# A helical minibinder against an IS200/IS605 family transposase

The starting design is a 93-residue minibinder that lays its first and third helices against an IS200/IS605 family transposase from Spirosomataceae. Every structure and binding outcome here is a prediction from a modeled interface, not a measurement.

Target: MANTYRKVYLHLVFAVKNRNALLDNKWRADLFKYISKTLTNRGHFTLAVNGYHDHIHIFFDYNGKELIEEVVREIKKTSSNYIKERELTSAKFEWQSGYGVFSHGFRERDAIIKYIVNQEAHHSGRSFRNEYLSLLKSFEVDFKDEYVFDFISDK

Starting design: QRFSFSFSSEELADELIDAMRRAVKALSDDDGSEEDKKSLKRVVRAVLAFARAASERDDDDDDDGDSIEALLQIAKFNAQLYLDDDEFNALFQ

Predicted structure:
Amino acid sequence: MANTYRKVYLHLVFAVKNRNALLDNKWRADLFKYISKTLTNRGHFTLAVNGYHDHIHIFFDYNGKELIEEVVREIKKTSSNYIKERELTSAKFEWQSGYGVFSHGFRERDAIIKYIVNQEAHHSGRSFRNEYLSLLKSFEVDFKDEYVFDFISDK
Amino acid sequence: QRFSFSFSSEELADELIDAMRRAVKALSDDDGSEEDKKSLKRVVRAVLAFARAASERDDDDDDDGDSIEALLQIAKFNAQLYLDDDEFNALFQ
């Protein structure tokens, strides 16, 4: 084949360890810019990056040239180093182990972008726990309560 | 009534997203280049013109608003990432 045609959109969700509210709004946007550039440098196209004080949503056109696990590992490593090297938090910063990843077709792309861009409005009265459980239900993902609880619980 | 996005209108939206992808890739390779910033600004202006033309139609029953809003948000997101505040405000005042 002379050409490869691909439309694979991935929505990544992960949280700060123990749901600590460490993503300060004063620098959060700069972190999102850094994450977007990391994805672009790896050959993906970032459609949206946003979040709240305790978690992040990343939506991108996946290039299919590396494993999803490799993408997530690189994002978590580089963003964690970005935060630590600049001493952006007074408490120790770590991402929670694990992540959610959800695939979307072309028809869902625009609605997901809108959802991610509006994260501040979504969380004016809604926790990450409720949001993440809703995502799992909407994708009919089976989960064990104890494992999900460790990922989404406040501590 | 709903403005049906003609096949050419949906093609234009897809072309604008592809143009955005190329402009962002160039900026990622050489962040801050004036030529690459000009390319991004051209794409953002094209997106804004497309959205303005769509909003000037009768859109009381327009079900395609999500697609236009998503395109605007992609353009705004990338403009915020790669342009300084003065450049951004000149586009989005």

Binder helix 1 rests Met20 and Arg21 on Phe45, a strand residue of the target, while its Ser28 meets the target's Thr40 and Asn41. Helix 3 runs from the target's Asp110, Ile113 and Lys114, across the strand at Val49, to Lys33 and Lys37. Each round mutates the running best, which is initially this design.

## Helix 3 beside the target's Asp110 and Lys114

Round 1 makes E69D, and the variant is predicted to bind the target about as well as the running best. Binder Glu69 packs against the target's Lys114 and forms a salt bridge with it. Aspartate keeps the charge but is one carbon shorter, and here holds no lasting contact. A new salt bridge between binder Asp18 and target Lys7 may offset the loss. The mutation is not kept.

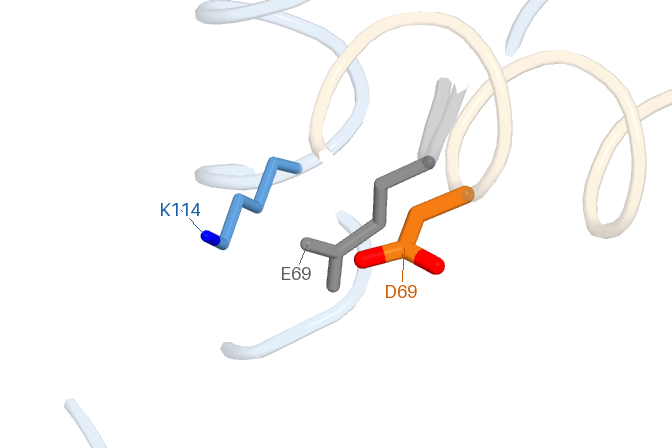
E69D near the target's Lys114, with the old side chain in gray, the new one in orange and target residues in blue. Only one of the repeated predictions is pictured each time, with dashes for its possible hydrogen bonds; the discussion ignores those that don't recur across predictions.

In round 2, S67G is predicted to be roughly neutral for binding. Binder Ser67 hydrogen bonds to the target's Asp110, whereas glycine, with no hydroxyl, only grazes it. That bond seems to contribute little, and the running best stands.

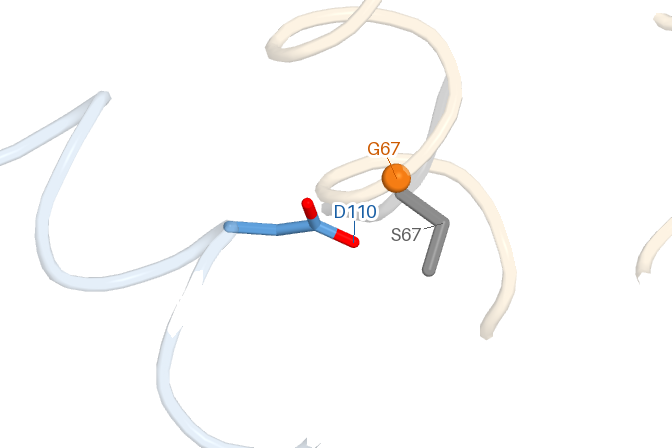
S67G beside the target's Asp110.

## Helix 1 over the target's Phe45

Round 3 introduces I17A, which sharply weakens predicted binding. Binder Ile17 only brushes the target's Phe45 and Arg109, yet with alanine the model finds no reliable placement for the binder. Such light contacts do not explain the loss; the larger side chain may support the binder's own packing. Ile17 stays.

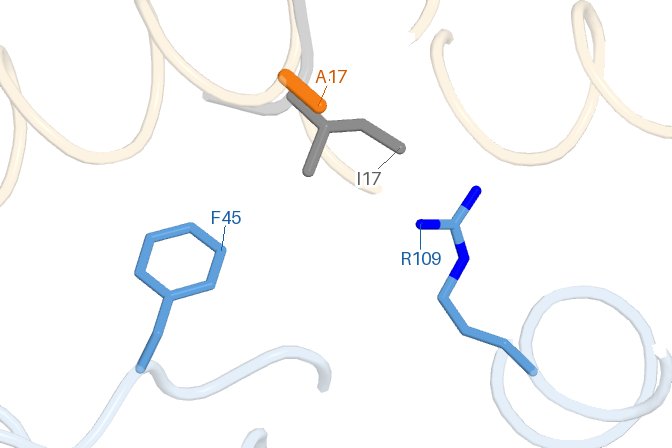
I17A with the target's Phe45 and Arg109.

Next to the running best, the M20Y variant of round 4 is predicted to bind far worse. The flexible, nonpolar Met20 of the binder packs on the target's Phe45, but tyrosine leaves the docking uncertain. A rigid ring tipped with a hydroxyl may fit this spot poorly, and methionine is retained.

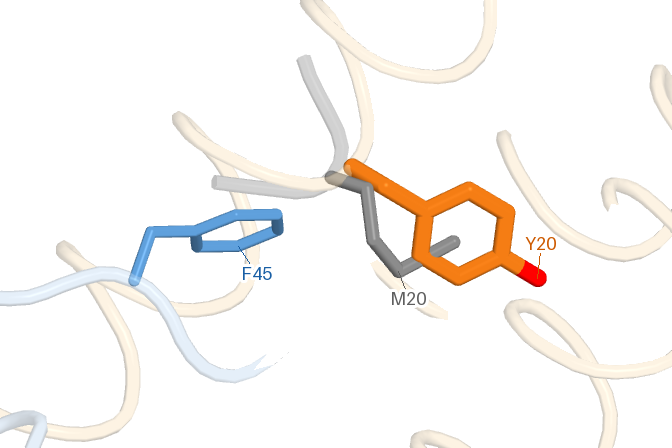
M20Y next to the target's Phe45.

## Helix 3 over the target's strands, and binder helix 2

In round 5, I74V is predicted to be beneficial for binding. Binder Ile74 packs on the target's Ile113, whereas valine packs on Phe45 and Leu47. The altered shape plausibly lets helix 3 settle against these nonpolar strand residues. The salt bridge from binder Asp18 to target Lys7 also appears, although it brought no net gain in round 1. This variant becomes the running best.

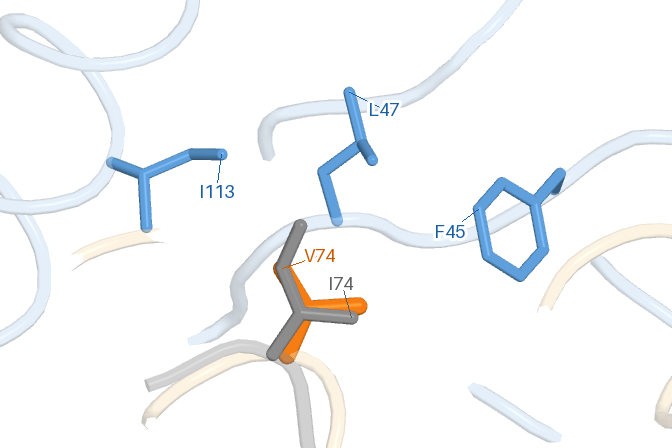
I74V among the target's Phe45, Leu47 and Ile113.

Round 6 combines E10D + V74L, leaving predicted binding essentially unchanged. Binder Glu10 just reaches the target's Phe106, and aspartate has no persistent contact. Leucine at binder position 74 packs on the target's Phe45 and Leu47 as valine does. Since leucine is as large as isoleucine, reaching these residues probably matters more than being small. Neither mutation is carried forward.

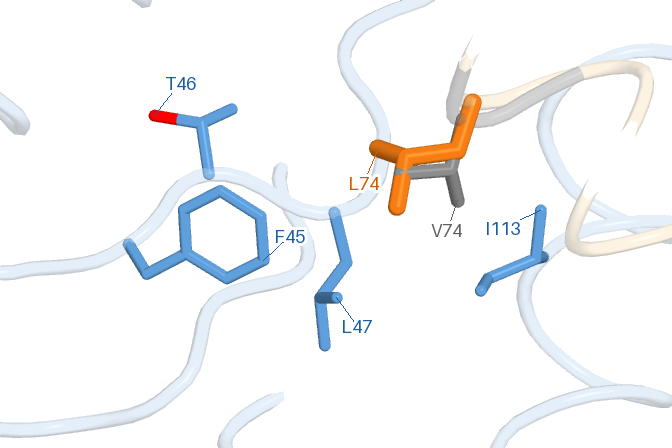
V74L with the target's Phe45, Thr46, Leu47 and Ile113.

With V44G in round 7, the binder is expected to bind far worse than the running best. Its Val44 lies in helix 2 and makes no regular contact with the target, yet the variant cannot be docked with confidence. Glycine removes nonpolar bulk and favors helices poorly, so damage to the fold is a likely cause. Val44 stays.

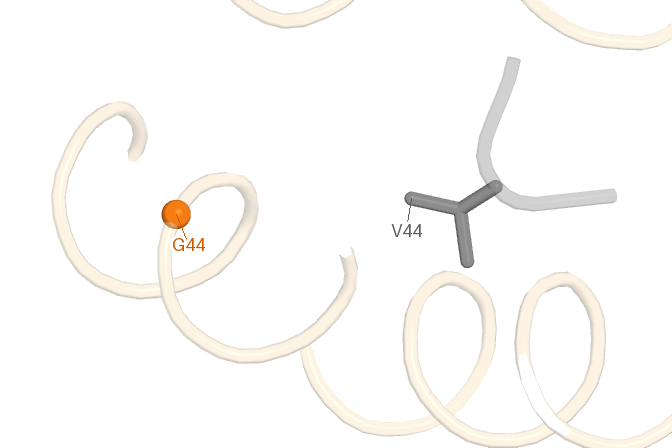
V44G, with the variant laid onto the earlier design's pose and no target residue near enough to draw.

In round 8, A70G + F77S is predicted to be highly detrimental to binding. Binder Ala70 packs on the target's Asp110 and Ile113, and binder Phe77 on Ser36, Thr46 and Val49. With glycine and serine, no dependable complex emerges. Both mutations strip away packing surface, and glycine may also loosen the helix, so the blame cannot be assigned to either alone. Both are discarded.

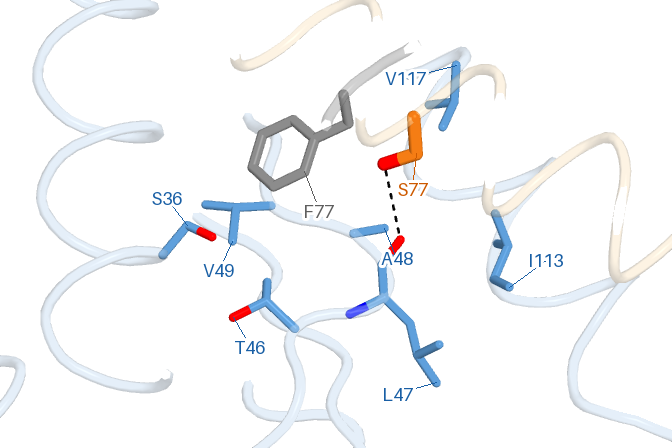
F77S facing the target's Ser36, Thr46 to Val49, Ile113 and Val117.

Round 9 makes E69M + F77Y, which weakens predicted binding. Methionine at binder position 69 still packs on the target's Lys114 but cannot form a salt bridge. Tyrosine at 77 keeps the target's Val49 while losing Ser36 and Thr46, perhaps because its hydroxyl shifts the ring. Round 1 suggests that the salt bridge is dispensable, which casts suspicion on tyrosine without isolating it. The pair is dropped.

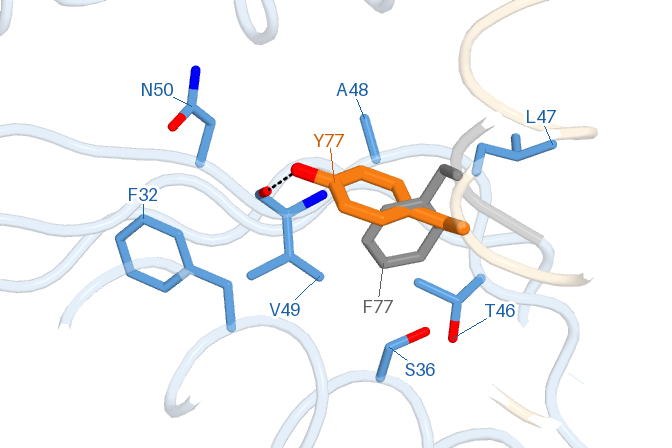
F77Y among the target's Phe32, Ser36 and Thr46 to Asn50.

## The polar end of helix 3

Round 10 applies E69D again, now alongside Val74, and the variant is predicted to bind about as well as the running best. This time the binder's aspartate preserves both the packing and the salt bridge with the target's Lys114. Either acid appears to serve, and Glu69 remains.

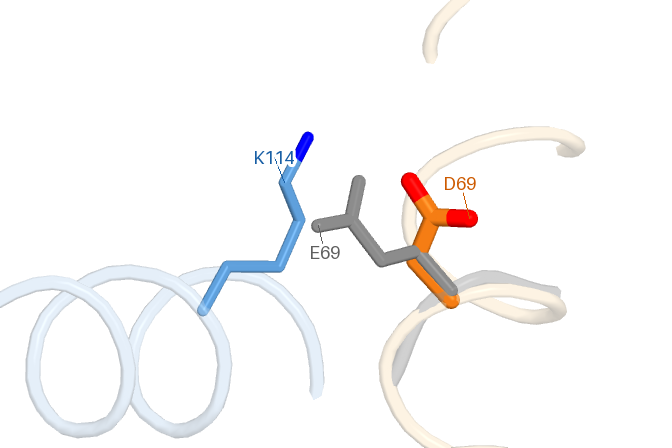
E69D beside the target's Lys114.

In round 11, S67Y is predicted to be about neutral for binding. The binder trades serine's hydrogen bond to the target's Asp110 for tyrosine packing on the same residue. With glycine also tolerated, position 67 looks like a permissive edge site. Serine is kept.

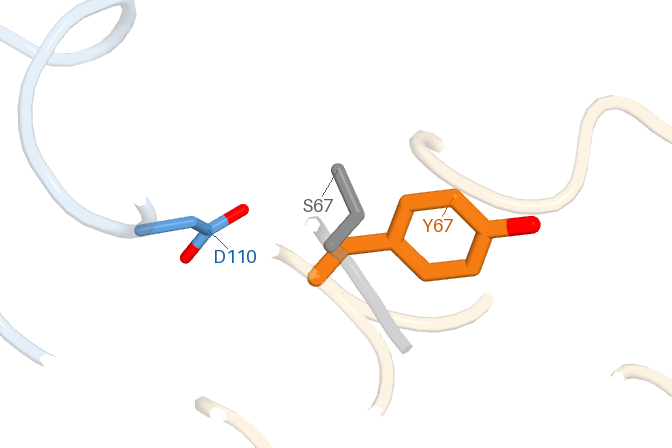
S67Y against the target's Asp110.

## Around the target's Lys37 and Phe45, and away from the contact surface

Round 12 brings D36H + N78Q, which strengthens predicted binding. Binder position 36, in helix 2, has no sustained target contact with either side chain. Binder Asn78 only skims the target's Phe45 and Thr46, whereas the longer glutamine packs on Phe45 and hydrogen bonds to the backbone of Thr46. Binder Asp14 also gains packing on target Arg109, and binder Phe77 on target Lys33. Glutamine's reach is an attractive explanation, but no variant separates the mutations. Both enter the running best.

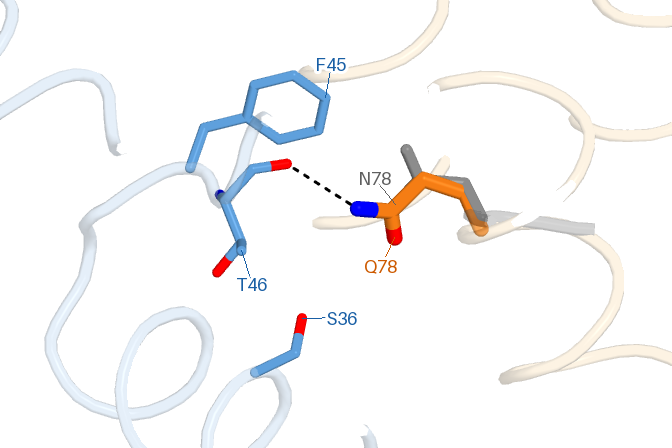
N78Q with the target's Ser36, Phe45 and Thr46.

Next to the running best, the D61T variant of round 13 is predicted to bind about equally well. This Asp61 belongs to a binder loop, and neither it nor threonine engages the target steadily. Binder Leu81 picks up packing on the target's Ser36 with no evident benefit, and the mutation is set aside.

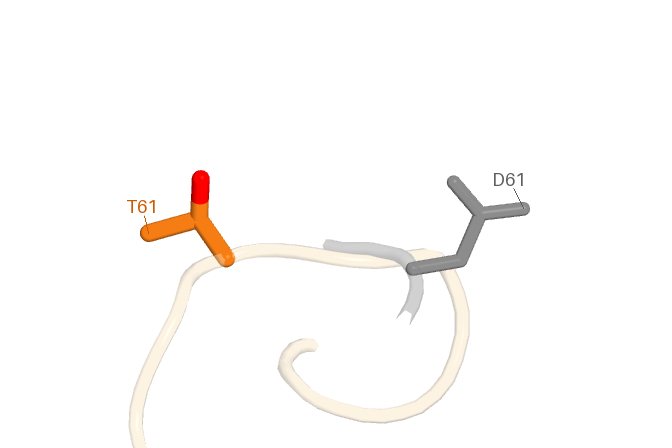
D61T, with the old binder laid onto the new pose and no target residue near enough to draw.

In round 14, L81V is predicted to be beneficial for binding. At binder position 81, leucine and valine both pack on the target's Lys33 and Lys37, whose hydrocarbon stems offer nonpolar surface. Binder Phe77 loses its contact with Lys33. The contacts do not account for the gain, though the shorter valine may fit more comfortably. The variant becomes the running best.

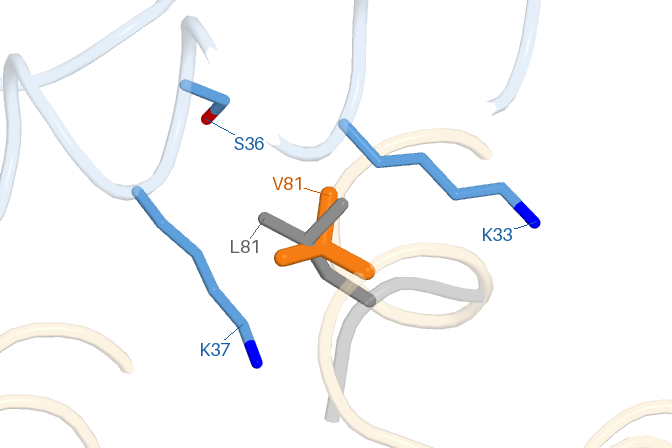
L81V beside the target's Lys33, Ser36 and Lys37.

Round 15 repeats V44G, which greatly weakens predicted binding. As before, binder Val44 has no regular target contact, yet glycine leaves no trustworthy docking. The intervening gains do not compensate for what is probably a structural defect, so valine stays.

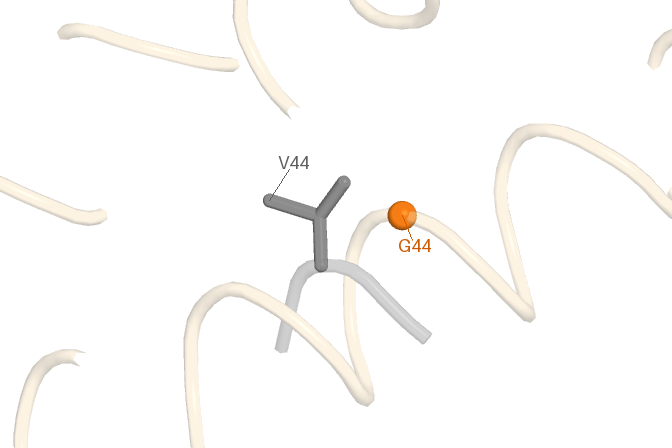
V44G, with the variant overlaid on the earlier design's pose and no target residue within drawing range.

With M20Q in round 16, the binder is expected to bind far worse than the running best. Glutamine resembles methionine in length but is polar, and it scarcely meets the target's Phe45. Binder Ser28 also loses its packing on target Thr40 and its hydrogen bond to Asn41, and binder Tyr82 leaves target Lys37. Taken with M20Y, this suggests that the site needs a pliable, nonpolar side chain. Met20 is retained.

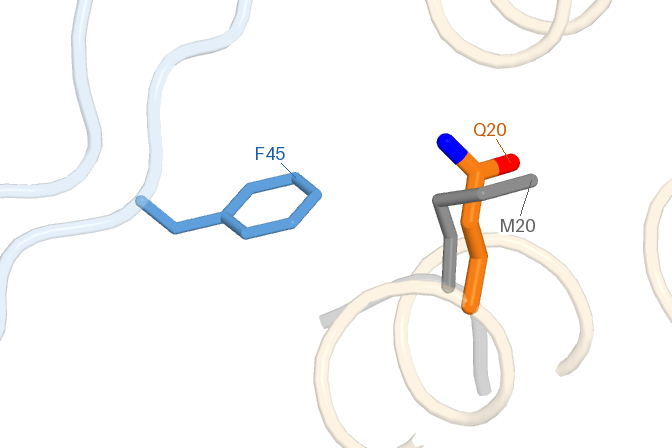
M20Q next to the target's Phe45.

## What the target wants

The best design overall comes from round 14 and carries D36H + I74V + N78Q + L81V. It is predicted to bind far better than the starting design, through a confidently modeled interface.

Final design: QRFSFSFSSEELADELIDAMRRAVKALSDDDGSEEHKKSLKRVVRAVLAFARAASERDDDDDDDGDSIEALLQVAKFQAQVYLDDDEFNALFQ

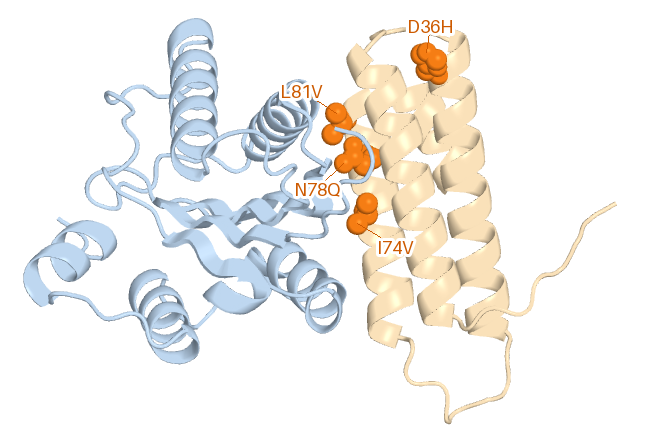
The whole final complex, with the target in pale blue, the binder in pale orange and side chains that differ from the start as orange spheres.

The predictions favor nonpolar packing around the target's Phe45 and Leu47, with methionine at binder position 20 and valine, or probably leucine, at 74. On helix 3 they also favor valine at 81 against the target's Lys33 and Lys37. Mutations tested only in pairs lend more tentative support to Ala70 against the target's Asp110 and Ile113, Phe77 against Phe32, Ser36 and Val49, and Gln78 reaching the backbone of Thr46.

Around this center, binder Asp14, Asp18, Asp31 and Asp66 form modeled salt bridges with the target's Arg109, Lys7, Lys37 and Lys114, respectively, although none of these acids is tested by mutation. Binder position 67 tolerates very different side chains, and 69 accepts either acid.

The predictions argue against tyrosine or glutamine at binder position 20, against shrinking Ala70 and Phe77 together, and against combining Met69 with Tyr77. They also favor preserving the binder's Ile17 and Val44, which have little or no contact with the target but may hold the binding helices in shape.